The target is an ABM domain-containing protein.

Target sequence: MAVKAYLEITMQIPAENRKAAAKVYSDYRKPFLETIPGAESKALLVRDEDVQVLHGFDSIEHAEDYLKSEMFTKHVFPCLKPTWTADPEVRIFSVVG

Starting minibinder: SEEEEAEYLAEQLRKILKKDGFTDEEIEDLLEFMYNIYEQNKDEFKNGSKGLASYLLSFVKKLQ

Predicted complex (target, then binder):
């Protein structure tokens, strides 16, 4: 079990939409970890200015594949899009060390 | 051309998503997001560095 990549999706979510966004995260956390190939971890990070979902994968390729998956494209994205006030930042990182 | 191929593949994605019951607005939101992912991360993708059309093709294959 080794995290070799992180996917960061950072979103501008105003206070009135935070509960809805958190519900999407909590509804899909277990299915993500159980069914998405290479999924190793998932965390919801919160501060006043923005919200980030931090996903750990065993490879860059699996992080890329998740963004193309039915779970993300047909379920997670459509539920999260209405909560945003700006286009999110999506960044994929390799783990060094 | 790369642009013509990308337009063709975007249209295929619209058809797939329309069949699944998404509205035109939801489909365009997702397509814009896909483009933004590509632009922000293309240098990190092992197989996605071959251009936008190749990236969109991988979506079509995953969602068919």
């Amino acid at each position: 079990m080794a995290v070799k990549a992180y996917l960061e999706i950072t979103m501008q979510i105003p206070a009135e939409n935070r509960k809805a966004a958190a519900k999407v995260y909590s509804d899909y956390r277990k299915p993500f970890l159980e069914t998405i190939p290479g999924a190793e971890s998932k965390a919801l990070l919160v501060r006043d200015e923005d919200v980030q979902v931090l996903h750990g994968f065993d490879s860059i390729e699996h992080a890329e594949d998740y963004l193309k998956s039915e779970m993300f494209t047909k379920h997670v994205f459509p539920c999260l899009k209405p909560t945003w006030t700006a286009d999110p930042e999506v960044r994929i990182f390799s783990v060094v060390g | 051309s790369e642009e013509e191929e990308a337009e063709y593949l975007a249209e295929q994605l619209r058809k797939i998503l329309k069949k699944d019951g998404f509205t035109d607005e939801e489909i365009e939101d997702l397509l814009e997001f896909m483009y933004n992912i590509y632009e922000q991360n293309k240098d990190e993708f092992k197989n996605g560095s071959k251009g936008l059309a190749s990236y969109l093709l991988s979506f079509v294959k995953k969602l068919q």

All structures and binding effects described here were predicted by computation, not measured in a laboratory.

## Mutant 1: I37V

I37V, in the binder's second helix, improved predicted binding. Ile37 had rested against target Leu67 and Val90, whereas valine, one carbon smaller, reached only Val90. Binder Phe33 also lost touch with target Trp84. Lost contacts do not explain a gain, though a smaller side chain may have fitted more comfortably. This became the running best.

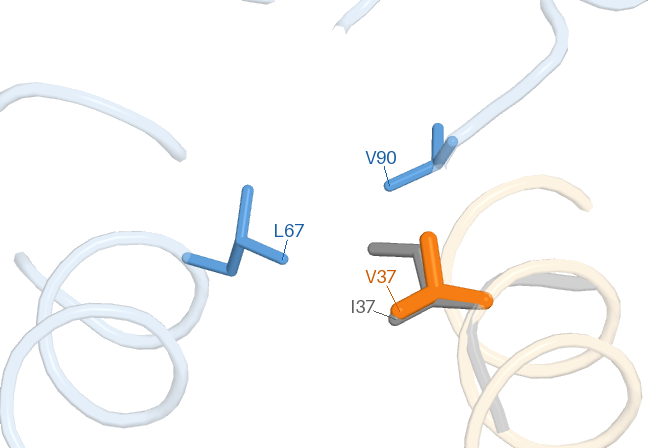
I37V beside target Leu67 and Val90, with the old side chain gray, the new one orange and target residues blue. Throughout, dashed lines are the polar contacts of just the one model drawn; the description keeps to bonds found in a majority of the models.

## Mutant 2: Y35K

With Y35K, predicted binding was essentially unchanged. Neither tyrosine nor lysine at this second-helix position made lasting contact with the target, which probably explains why exchanging a ring for a charge mattered so little. Tyr35 stayed.

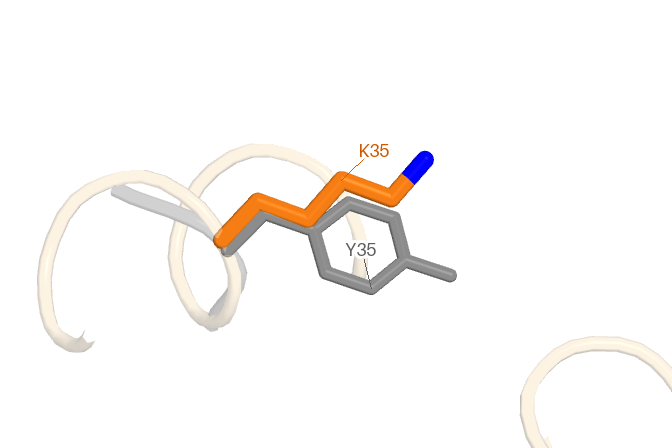
Y35K, with no target residue near enough to draw.

## Mutant 3: L30K

L30K scored about level with the running best and was not kept. Leu30, in the second helix, had lain against target Thr73 and Phe77. Lysine still met Phe77, presumably through its hydrocarbon stem, and hydrogen-bonded to the Thr73 backbone. That bond may have offset packing lost elsewhere on target Glu70, Thr73 and Lys74.

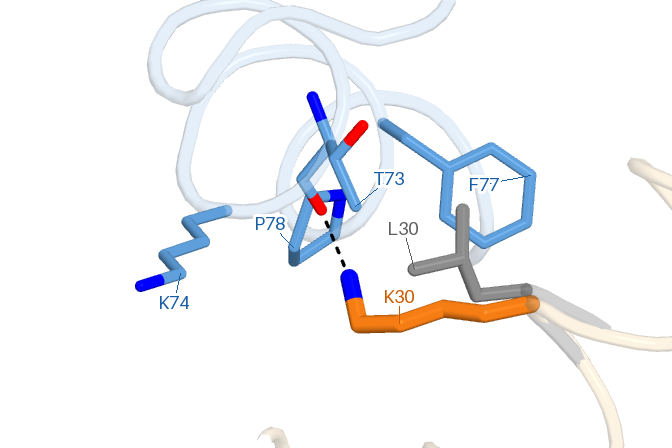
L30K with target Thr73, Lys74, Phe77 and Pro78.

## Mutant 4: F59K

F59K, in the third helix, was a far poorer predicted binder. Phe59 had covered Leu67, Lys68 and Thr73 in a helical part of the target, but lysine only grazed Lys68, Ser69 and Thr73. Losing a broad nonpolar ring was the likely cost, perhaps compounded by a positive charge near Lys68. The mutation was discarded.

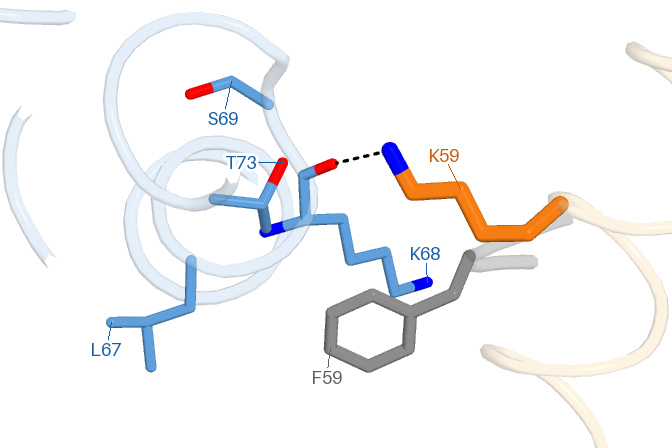
F59K with target Leu67, Lys68, Ser69 and Thr73.

## Mutant 5: S58Y+F59N

S58Y+F59N reduced predicted binding and was dropped. Binder Tyr58 kept serine's packing against target Lys68, while its hydrogen bond went to Asp65 instead of Lys68. Next door, the small, polar Asn59 retained Lys68 but lost target Leu67 and Thr73. This fitted a need for a large nonpolar group at 59, although the two mutations were not tested separately.

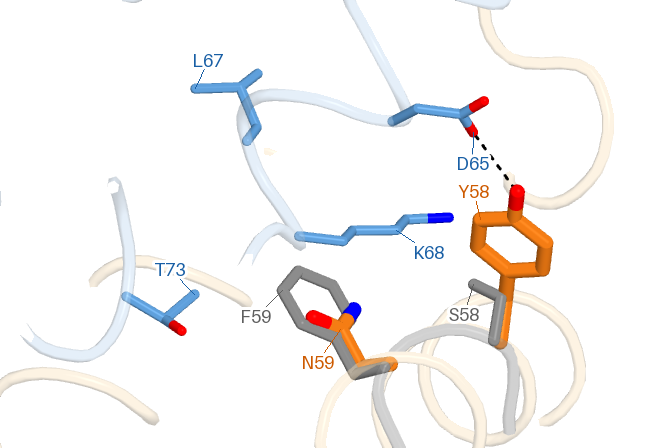
S58Y+F59N with target Asp65, Leu67, Lys68 and Thr73.

## Mutant 6: F33N

F33N was predicted to impair binding severely. From the middle of the second helix, Phe33 had contacted a hydrophobic patch formed by target Phe72, Phe77, Pro88 and Val90. The asparagine mutant could not be placed reliably on the target, so its contacts are unknown. A short amide was probably a poor cover for such a greasy surface, and Phe33 was retained.

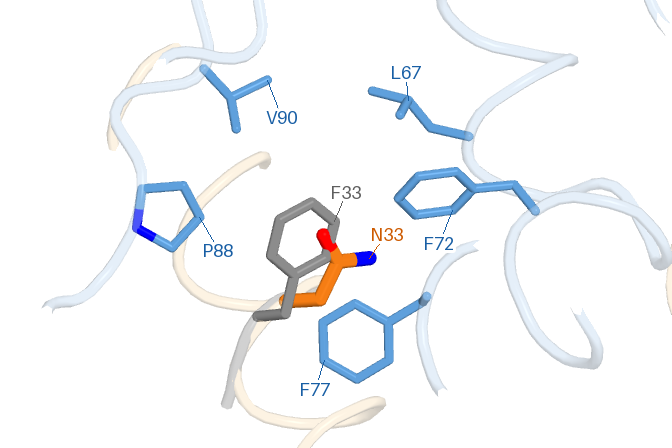
F33N overlaid on the earlier design's pose, with target Leu67, Phe72, Phe77, Pro88 and Val90.

## Mutant 7: L17V+F33L

L17V+F33L scored below the running best and was set aside. In the first helix, Val17 lost the contact that leucine had made with target Lys74. Binder Leu33 still touched target Phe72 and Phe77, but no longer Pro88 or Val90. Spanning the patch may take a ring's reach as well as hydrophobicity, though L17V could share the blame.

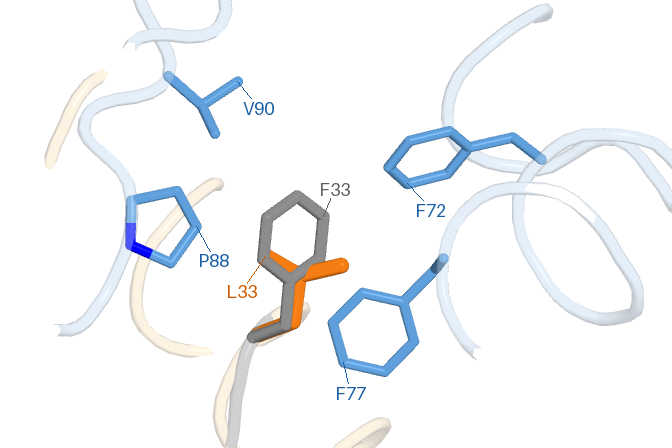
F33L with target Phe72, Phe77, Pro88 and Val90.

## Mutant 8: Y55F+L63F

The third-helix mutant Y55F+L63F was predicted to bind more weakly. Binder Phe55 leaned on target Lys68 just as tyrosine had. Leu63 had contacted target Glu70, Thr73 and Lys74, with a backbone hydrogen bond to Lys74, while Phe63 kept only Thr73. Contacts came and went elsewhere too, suggesting that the bulkier side chain shifted the fit. Neither mutation was carried forward.

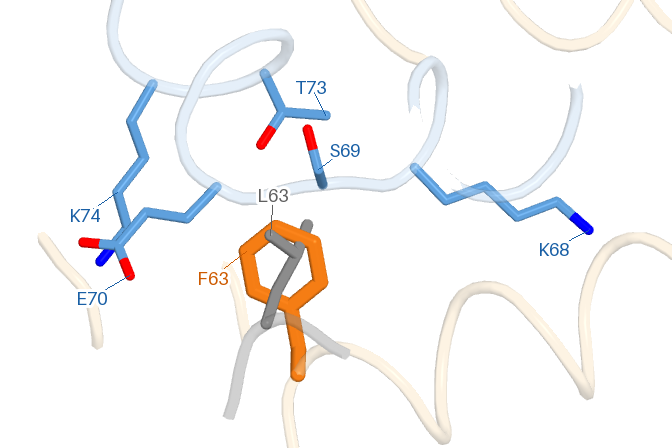
L63F with target Lys68, Ser69, Glu70, Thr73 and Lys74.

## Mutant 9: F59W

F59W gave a better predicted binder and joined I37V in the running best. Tryptophan met the same target residues as phenylalanine: Leu67, Lys68 and Thr73. Binder Phe33 and Val37 now also reached Leu67, and binder Phe22 traded target Pro78 for Thr73, while binder Leu17 and Tyr55 lost their contacts. The larger indole ring plausibly covered the surface more fully and tightened the hydrophobic cluster around Leu67.

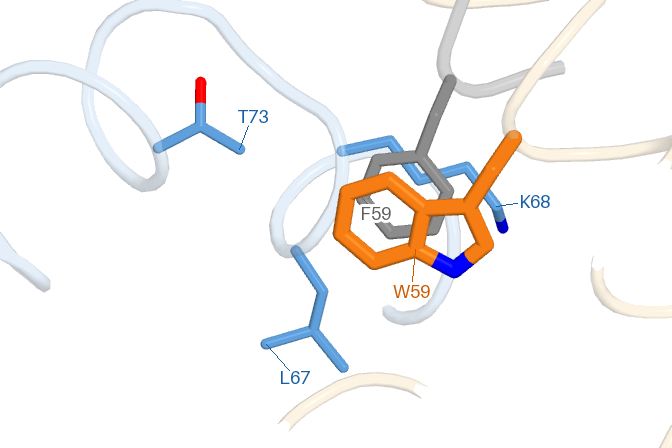
F59W with target Leu67, Lys68 and Thr73.

## Mutant 10: D20Q+N41W

D20Q+N41W left predicted binding about the same and was not adopted. In the first helix, Asp20's salt bridge to target Lys74 gave way to a backbone hydrogen bond. In the second, Asn41 had hydrogen-bonded to the backbone of Val90 and Ile92 in a target strand. Tryptophan kept the Val90 bond and packed against Leu67, Val90 and Ile92, but binder Phe33 and Val37 lost Leu67. Gains and losses may have cancelled.

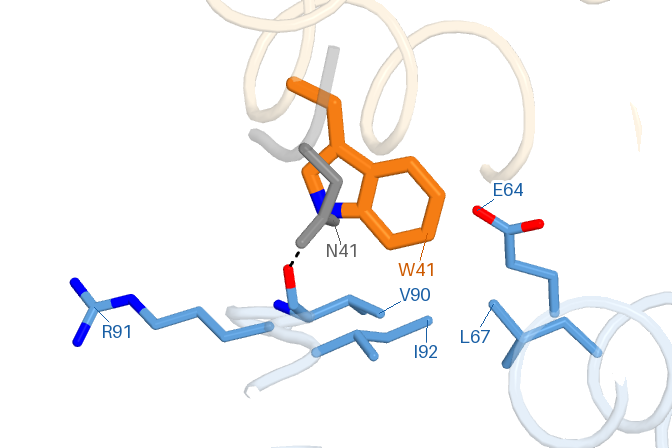
N41W with target Glu64, Leu67, Val90, Arg91 and Ile92.

## Mutant 11: E32R+F45L

E32R+F45L was predicted to bind more tightly, and both mutations entered the running best. Second-helix Glu32 had sat near another negative charge, Asp87 in a target loop. Arginine turned that encounter into a salt bridge, despite lying near the positive target Lys81.

In the binder's loop, Leu45 kept phenylalanine's contact with target Glu64 but released Ile92. Binder Asn41 now packed against target Arg91 and Ile92, and binder Lys46 gained a backbone hydrogen bond to Glu64. The benefit could have come from the charge reversal, the repacking or both.

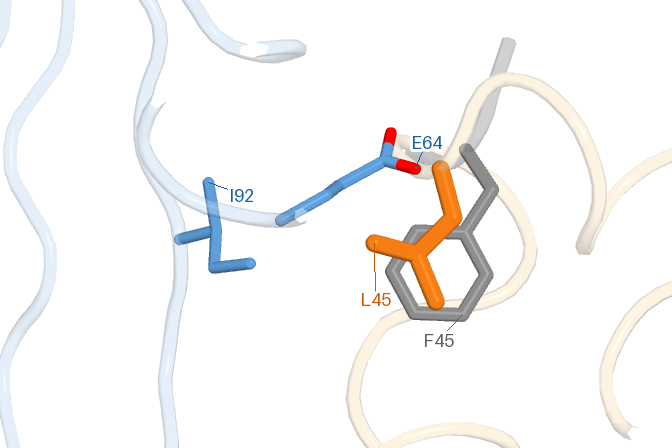
F45L with target Glu64 and Ile92.

## Mutant 12: V37F

Predicted binding was reduced by V37F, so valine stayed. The ring added target Ile92 to valine's Leu67 and Val90 contacts, but binder Asn41 stopped packing against Ile92 and binder Lys46 lost its bond to target Glu64. Since valine also outscored isoleucine, extra bulk here seemed to hinder the fit.

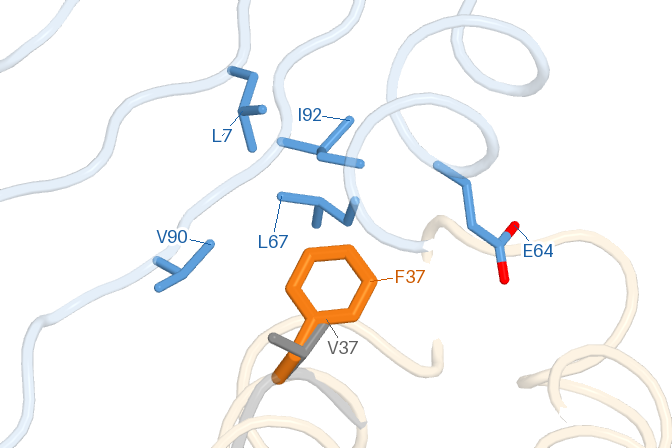
V37F with target Leu7, Glu64, Leu67, Val90 and Ile92.

## Mutant 13: D20Q

On its own, D20Q made no appreciable difference to predicted binding. Glutamine lay against target Lys74 without aspartate's salt bridge, suggesting that the charge pair offered little beyond a neutral contact. The running best kept Asp20.

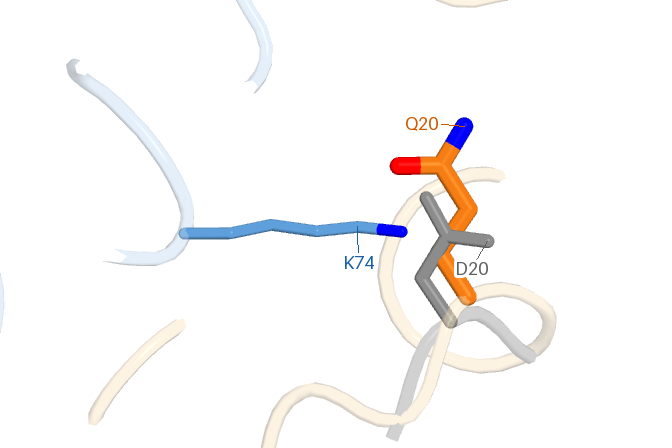
D20Q with target Lys74.

## Mutant 14: D29A+Q40N

D29A+Q40N, both in the second helix, scored on a par with the running best and was not taken further. Ala29 still touched target Phe77 and Lys81, and binder Glu25 took over Asp29's salt bridge to Lys81, possibly compensating. The shorter Asn40 lost glutamine's hydrogen bond to the target Val90 backbone and merely brushed Glu89 and Val90.

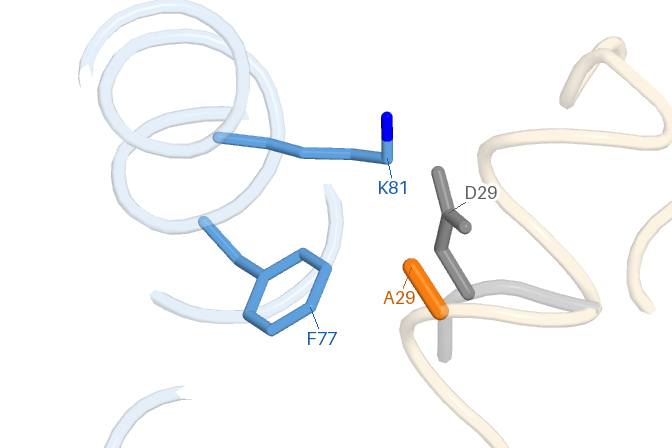
D29A with target Phe77 and Lys81.

## Mutant 15: K46H

Predicted binding was effectively unchanged by the loop mutation K46H. Both residues made a backbone hydrogen bond to target Glu64, an interaction that need not depend on the binder's side chain. Lys46 remained.

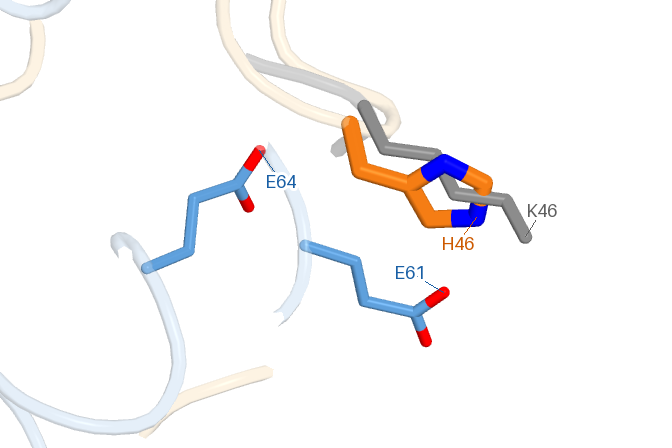
K46H with target Glu61 and Glu64.

## Mutant 16: F22L+N41L

F22L+N41L was a poorer predicted binder and was rejected. Phe22, in the binder's first loop, had pressed against target Thr73 and Lys74, which leucine hardly reached. Leu41 preserved packing along target Val90, Arg91 and Ile92, but lacked the amide for asparagine's hydrogen bonds to the strand backbone. Either loss could have been responsible.

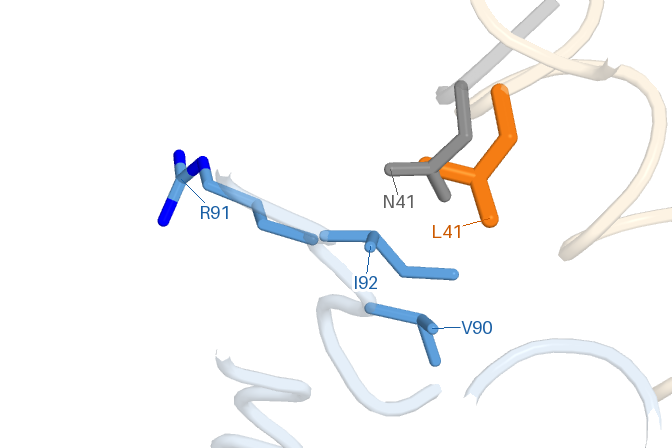
N41L with target Val90, Arg91 and Ile92.

## The overall best and what the target favors

The best design carried E32R+I37V+F45L+F59W and scored far above the start, with a confidently predicted interface.

Final sequence: SEEEEAEYLAEQLRKILKKDGFTDEEIEDLLRFMYNVYEQNKDELKNGSKGLASYLLSWVKKLQ

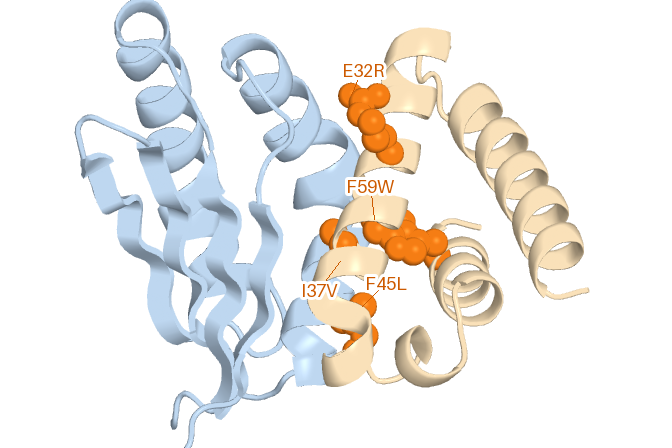
The final complex, with the target pale blue, the binder pale orange and side chains that differ from the start as orange spheres.

The predictions favored aromatic anchors at binder positions 33 and 59: phenylalanine across target Leu67, Phe72, Phe77, Pro88 and Val90, and tryptophan over Leu67, Lys68 and Thr73. Beside them, position 37 did best with a compact valine.

Evidence from paired mutations was less direct. It supported binder Arg32 opposite target Asp87 together with Leu45, and keeping binder Phe22, Leu63 and a residue at 41 able to hydrogen-bond to the target strand. Binder positions 20, 29, 30, 35, 40 and 46 tolerated the substitutions tried.

Above all, the predictions argued against replacing either anchor with a small polar or charged residue, and against adding bulk at 37, even when the larger side chain touched more of the target.